A tyrosine sits on one strand of our target, offering a binder its broad aromatic ring, with isoleucines and a proline nearby. The target is a cyclophilin TM1367-like domain-containing protein from Vulcanisaeta.

Here is the target sequence: MENELILEVRDLGNIIIKLEPAISPLTYARLGKSLPARANAIKYSQVIIIPLDLGLVSEGKRTSLKPYEVGYWVKKRSLVIALNNIDLGEQVNVLGYVINGAELLNKLNGGYSIRLLIK

And here is our starting design, a 64-residue minibinder: MKAEMSDEDRANFKQQMRKFRDEARQTSDEDEKENLRQSIRSFAEFMADGDPDLYKRLLEEVKQ

Predicted structure:
Amino acid sequence: MENELILEVRDLGNIIIKLEPAISPLTYARLGKSLPARANAIKYSQVIIIPLDLGLVSEGKRTSLKPYEVGYWVKKRSLVIALNNIDLGEQVNVLGYVINGAELLNKLNGGYSIRLLIK
Amino acid sequence: MKAEMSDEDRANFKQQMRKFRDEARQTSDEDEKENLRQSIRSFAEFMADGDPDLYKRLLEEVKQ
């Protein structure tokens, strides 16, 4: 089953994201081809940002995220995880949402090394 | 609610960039050095938001 994105946060635990490929199928496909990968996450404001250059363009019409939705912030070339309702003001290609590990996301502070993989 | 990069957020990004810089100086693995340098560039690019002068200043600031 290849519809979960796993974020392994070094020394802290895992975050599991349910992917919904039909929302942004090109983004999903490109993400899958780029993984597994090492990356660095940083919490700022109401989001977690994971820079990862996928060479993507806009897909869909979303510019905002609901709590715990996950998308690709095209202009910033980054995965983004919302911790609250957030309006990015720019295109986000929605990928899915967090189904496990939200408590860890809320307790993160500063930057973290992570490993990304699809299962 | 809108995504905004506060002064605290900017400080946190810069602190993480300095951490990458220090790690790159300490490792003898050339592949790891380049990975860390790429991470610095990615964070600077995120902060600069398409402003090339700010991007350059952020990279210069981290070199200190």

That tyrosine is the target's Tyr44. The binder approaches it with an N-terminal loop and two helices, the second of which also reaches the target's positively charged Lys76 and Arg77. All the structures and effects we discuss come from computation, not experiment. Each trial starts from the best design so far, and its mutations stay only if they improve on it.

## Trial 1: D9S

Gain, loss or no change from D9S, in the binder's first helix? A predicted loss. The binder's Asp9 rests against the target's Tyr44 and hydrogen-bonds to the backbone of neighbouring Ser45. Serine is shorter and uncharged, so it may fit less well, but the variant cannot be placed reliably enough to tell.

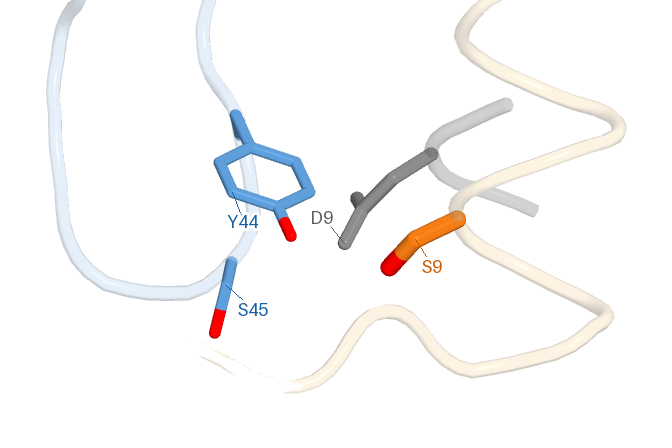
D9S is shown with the old side chain in gray, the new one in orange, and the target's Tyr44 and Ser45 in blue. Throughout, dashed lines are the polar contacts of just the one model drawn; some don't hold up in repeat predictions, and the text doesn't count them.

## Trial 2: E4K, D9E, E45I

Would E4K, D9E and E45I together be a step backward? Yes, predicted binding worsens, and the binder's position becomes uncertain. The mutations reverse a charge in the N-terminal loop, lengthen Asp9, and remove the second helix's salt bridge to the target's Arg77. We cannot divide the blame among them.

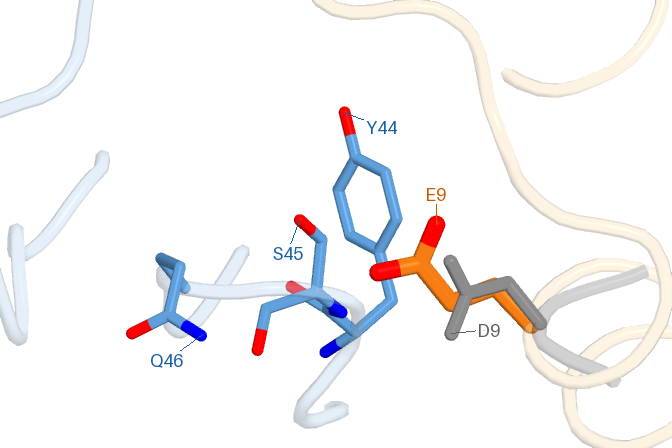
D9E appears near the target's Tyr44, Ser45 and Gln46, with the variant laid onto the earlier design's pose.

## Trial 3: D9A

Does the D9A variant bind more tightly than the best design so far? No; computed binding is far weaker, and no convincing complex emerges. Alanine suits a helix, so the likelier problem is the missing carboxylate beside the target's Tyr44 and Ser45.

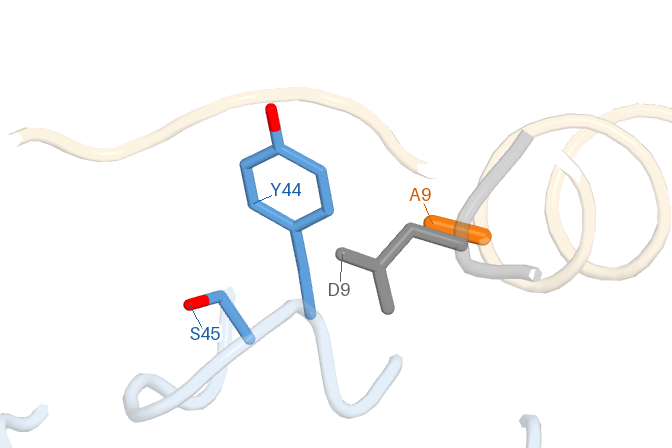
D9A is shown beside the target's Tyr44 and Ser45.

## Trial 4: E45R

Gain, loss or no change from E45R, in the second helix? No real change is predicted, so Glu45 stays. A salt bridge with the target's Arg77 gives way to two positive charges close together, which sounds costly. Perhaps water screens these flexible side chains, leaving their pairing worth little.

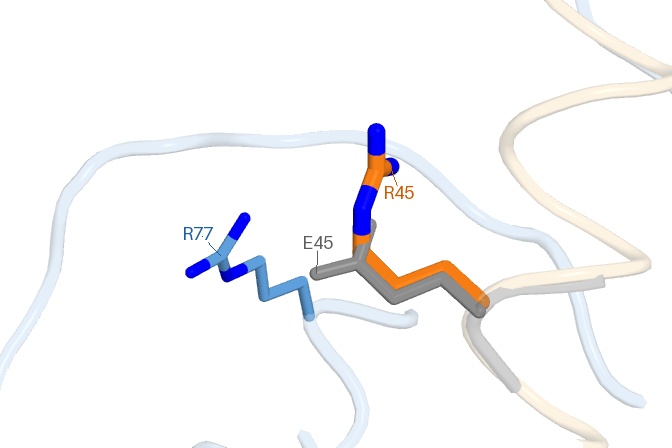
E45R is shown with the target's Arg77.

## Trial 5: F13N

Would F13N, in the first helix, set this binder back? Yes, modelled binding worsens sharply. The binder's Phe13 lies against the target's Ile42 and Tyr44. Small, polar asparagine probably cannot cover that hydrophobic surface, and the variant finds no dependable placement.

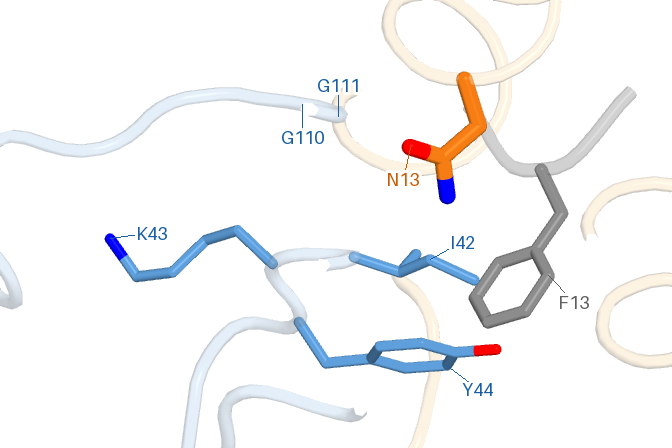
F13N appears with the target's Ile42, Lys43, Tyr44, Gly110 and Gly111.

## Trial 6: F13W

Does the F13W variant hold the target more tightly? No, predicted binding is essentially unchanged, and we keep Phe13. Tryptophan still meets the target's Ile42 and Tyr44 and also reaches Ile49, while the binder's Met1 and Gln16 pick up contacts. There is evidently room for a larger ring, but more contact need not mean a better design.

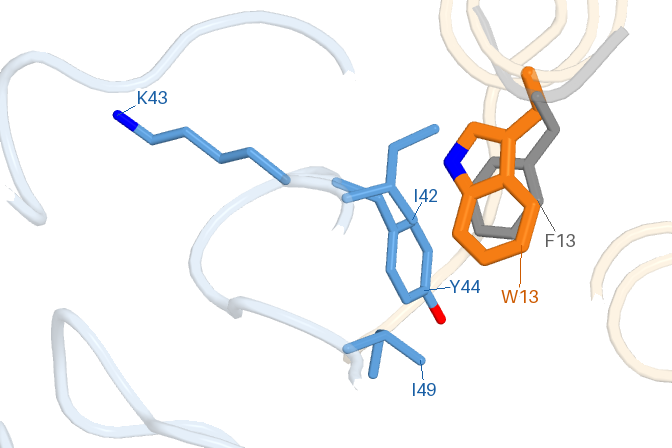
F13W is shown among the target's Ile42, Lys43, Tyr44 and Ile49.

## Trial 7: E4R

Gain, loss or no change from E4R, in the N-terminal loop? Essentially no computed change, so the mutation is set aside. Both glutamate and arginine only graze the target's Tyr44 and Ser45, which may be why reversing the charge matters so little.

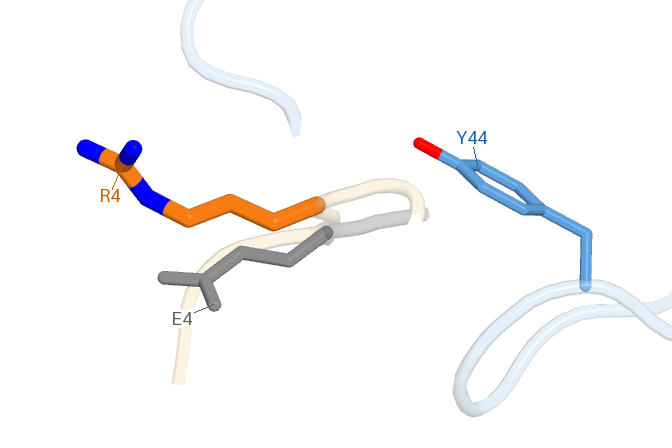
E4R is shown near the target's Tyr44.

## Trial 8: N35F

Would N35F, in the second helix, be a step backward? No, a predicted step forward, and we keep it. The binder's Asn35 has no lasting contact, whereas phenylalanine settles against the target's Arg38, Ala39 and Asn40. Even a polar strand offers flat peptide groups and side-chain carbons, which the ring plausibly covers. The binder's Met1 also gains contact with the target's Ile86.

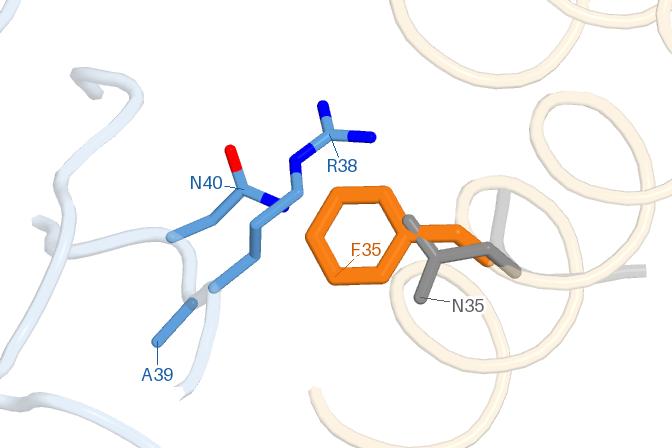
N35F appears beside the target's Arg38, Ala39 and Asn40.

## Trial 9: M5L

Does M5L, in the N-terminal loop, make for tighter binding? No; binding is predicted to be far weaker. Leucine still touches the target's Tyr44, but the hydrogen bond from the binder's Met5 backbone to that tyrosine disappears. Flexible, unbranched methionine may let the loop settle in a way that leucine cannot.

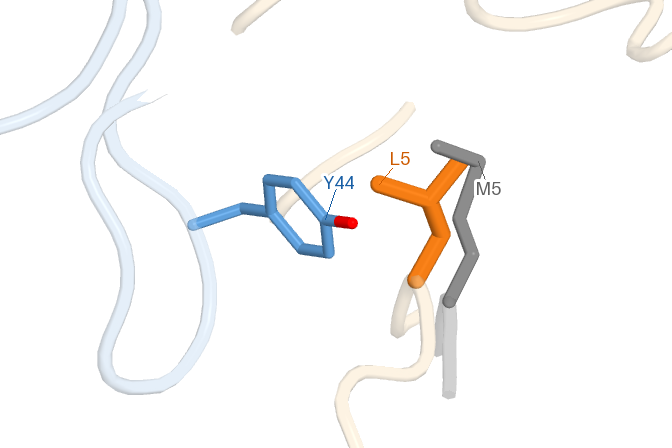
M5L is shown with the target's Tyr44.

## Trial 10: D9P

Gain, loss or no change from D9P? A large predicted loss. Like aspartate, proline leans on the target's Tyr44. Elsewhere the binder's Gln16 gains the target's Ile42, while its Ala3 loses the target's Ile86. Proline lacks a backbone NH and restricts the chain, so it may distort the first helix and shift the preceding loop.

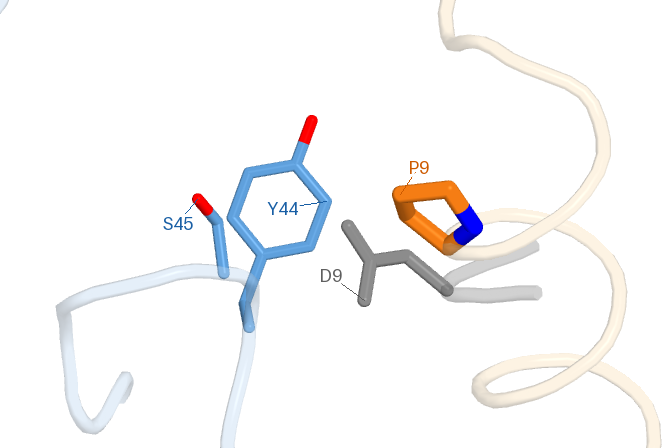
D9P appears beside the target's Tyr44 and Ser45.

## Trial 11: D9A, K14R, L54Y

Would combining D9A, K14R and L54Y be a step backward? Yes, computed binding worsens. Binder positions 14 and 54, in the first and third helices, have no stable contact with the target before or after. Ala9 still meets the target's Tyr44, but the binder's Ser42 leaves the target's Pro51. This trial alone cannot single out a cause.

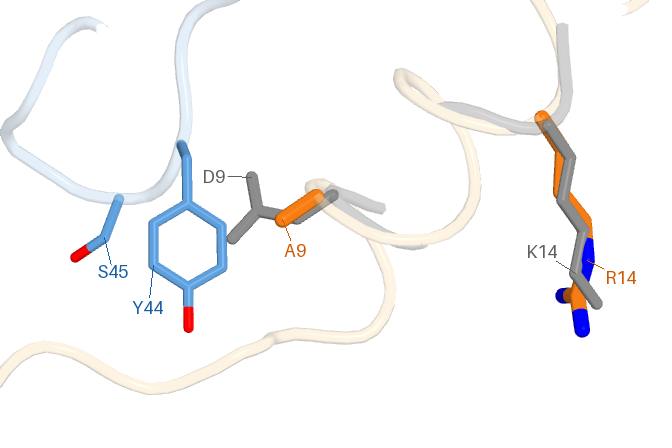
D9A and K14R are shown with the target's Tyr44 and Ser45.

## Trial 12: K2E

Does the K2E variant, altered in the N-terminal loop, bind more tightly? No; modelled binding is weaker. The binder's Lys2 brushes the target's Ile86 and Asp87, whereas glutamate brushes Ser45 instead, and the binder's Ala3 loses its backbone pairing with Asp87. Repulsion between the two acids may push the loop away.

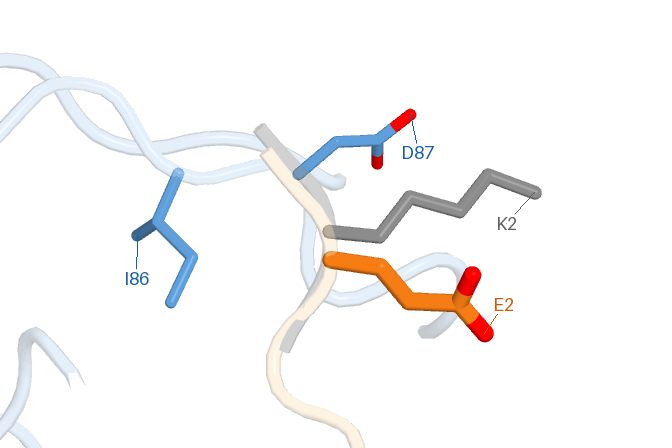
K2E is shown near the target's Ile86 and Asp87.

## Trial 13: D9A

Gain, loss or no change from D9A alone, now that the binder carries Phe35? A predicted loss. In this background both aspartate and alanine simply rest on the target's Tyr44, so the contacts do not explain it. Aspartate's value seems to go beyond one hydrogen bond, perhaps to stabilizing the start of its own helix.

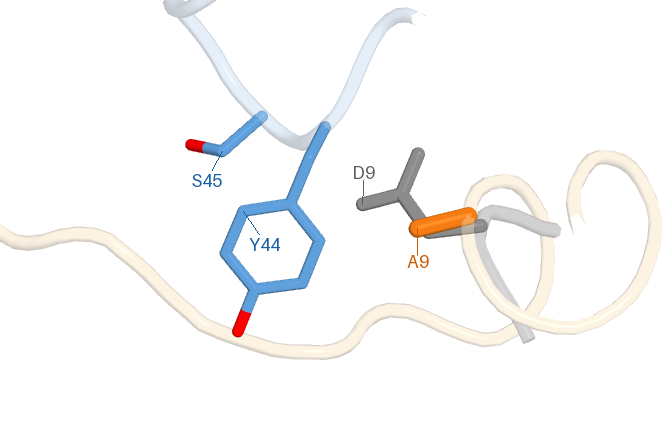
D9A appears with the target's Tyr44 and Ser45.

## Trial 14: F20L

Would F20L, in the first helix, set the binder back? No, it is a computed step forward, and we adopt it. Leucine takes over the contact with the target's Asn40, while the binder's Gln16 and Ser39 gain packing against the target's Ile42 and Asn40, respectively. The smaller side chain may let its neighbours sit closer in this design.

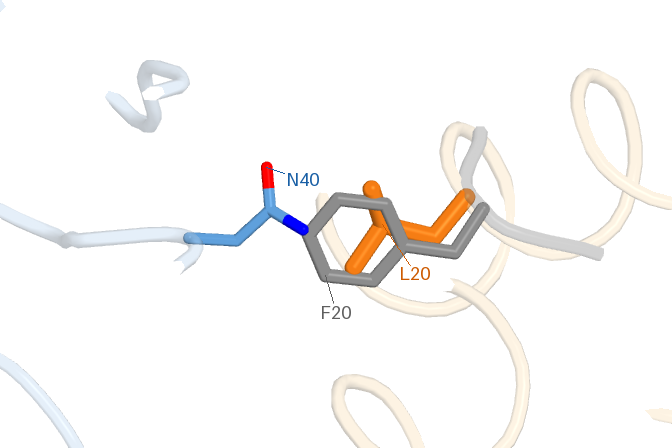
F20L is shown beside the target's Asn40.

## Trial 15: F46I

Does the F46I variant, altered in the second helix, bind more tightly than the best design so far? Yes, it is predicted to, and it carries forward. Isoleucine gives up the target's Trp73 but keeps Tyr44, Ile49 and Lys76, including a hydrogen bond from its backbone to Lys76.

Nearby, the binder's Asp9 trades packing on the target's Tyr44 for a hydrogen bond to the Ser45 backbone, and the binder's Met5 loses its backbone bond to Tyr44. A compact hydrophobic residue may seat the binder a little differently around the tyrosine.

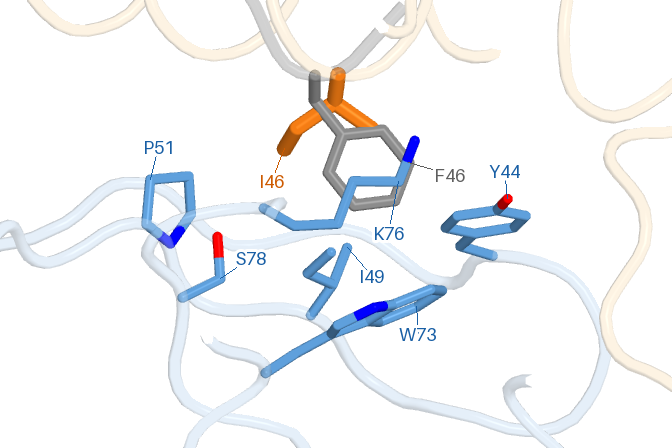
F46I appears among the target's Tyr44, Ile49, Pro51, Trp73, Lys76 and Ser78.

## Trial 16: M1E, E4R, L20F

Gain, loss or no change from M1E, E4R and L20F together? A predicted gain, and all three stay. The binder's Glu1 drops methionine's packing on the target's Gln46 and Ile86 but keeps the backbone pairing with Asp87. Arg4 adds a hydrogen bond from its backbone to the target's Ser45, and the restored Phe20 meets the target's Asn40. Earlier, E4R alone is neutral and leucine is preferred at position 20, so context may matter, and no single mutation earns the credit.

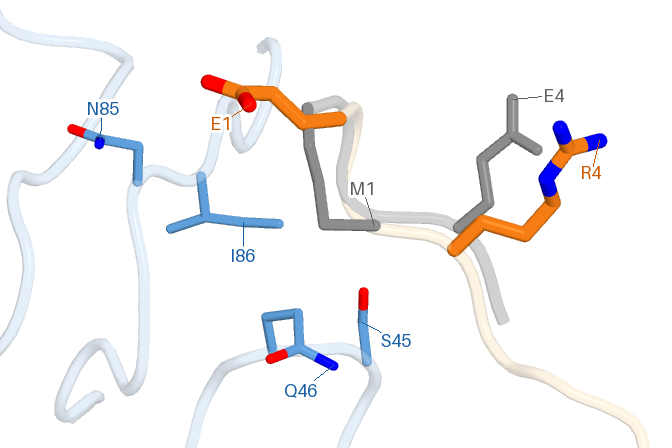
M1E and E4R are shown with the target's Ser45, Gln46, Asn85 and Ile86.

## Trial 17: D9E, F20M, F35S

Would D9E, F20M and F35S be a step backward? Yes, predicted binding worsens greatly. The binder's Glu9 and Met20 preserve the contacts with the target's Ser45 and Asn40. Ser35, however, only skims the target's Arg38 and loses Ala39, and the binder's Ala3 leaves the target's Leu88. The missing ring at position 35 is a reasonable suspect, though it is not isolated here.

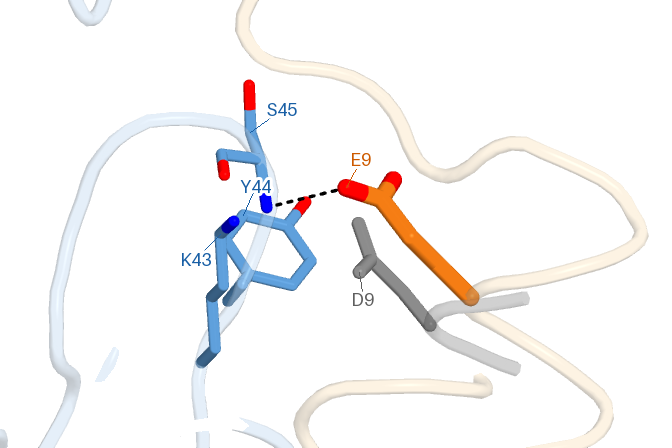
D9E appears near the target's Lys43, Tyr44 and Ser45.

## Trial 18: N12M, F35D, D49Q

Does a variant with N12M, F35D and D49Q bind more tightly? No; computed binding is far weaker, with no trustworthy structure to inspect. Beforehand, the binder's Asn12, in the first helix, lightly touches the target's Ile42, Asn109 and Gly110. Phe35 covers the target's Arg38 and Ala39, and Asp49, in a loop, pairs with the target's Lys76. Removing both a ring and a salt bridge could account for the drop.

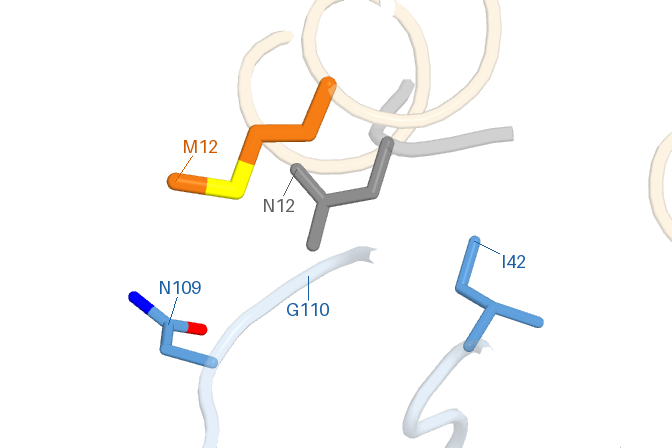
N12M is shown with the target's Ile42, Asn109 and Gly110.

## Trial 19: F13Y

Gain, loss or no change from F13Y? A large predicted loss. The new tyrosine keeps the target's Ile42 but loses Tyr44, and the binder's Gln16 slips off Ile42. Since tryptophan is tolerated here in an earlier design, size alone is an unlikely cause. More probably, a hydroxyl at the ring's tip suits this hydrophobic patch poorly.

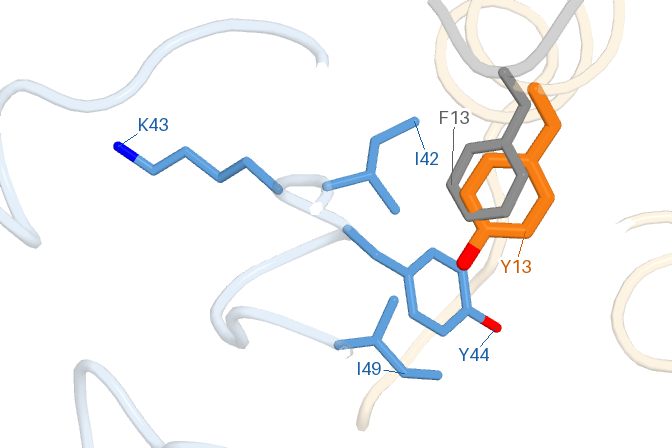
F13Y appears among the target's Ile42, Lys43, Tyr44 and Ile49.

## What does this target want?

The best design overall comes from trial 16. It differs from the start by M1E, E4R, N35F and F46I, and is predicted to bind far better, with a confidently modelled interface.

Its sequence is: EKARMSDEDRANFKQQMRKFRDEARQTSDEDEKEFLRQSIRSFAEIMADGDPDLYKRLLEEVKQ

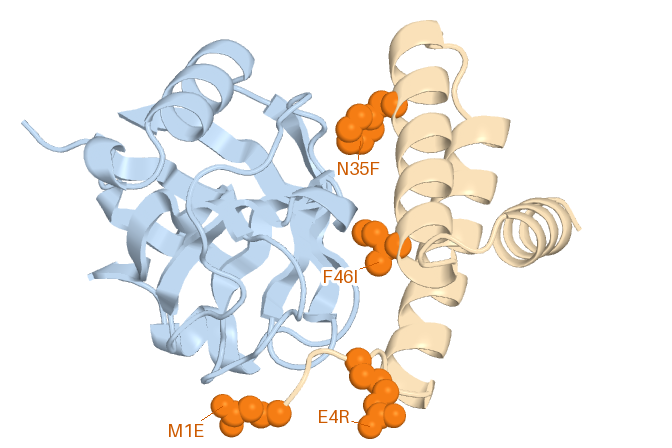
The whole final complex shows the target in pale blue and the binder in pale orange, with side chains that differ from the start as orange spheres.

The predictions favor well-fitted hydrophobic side chains around the target's Tyr44, Ile42 and Ile49: methionine at binder position 5, phenylalanine or tryptophan at 13, and isoleucine at 46. They also favor aspartate at 9, beside the target's Ser45, and phenylalanine at 35, extending the interface over the target's Arg38 and Ala39. The binder's Phe43 covers the target's Asn40, Ile42 and Pro51, though no trial tests it.

At the edges, the favored design pairs the backbone of binder positions 1 and 3 with the target's Asp87. Leucine and phenylalanine can each serve at binder position 20, and a lone charge reversal at 4 or 45 makes little predicted difference.

What should a binder avoid? The predictions argue against glutamate at 2, leucine at 5, serine, alanine or proline at 9, asparagine or tyrosine at 13, and probably small polar residues at 35. Around the target's Tyr44, even a conservative-looking mutation can carry a large predicted cost.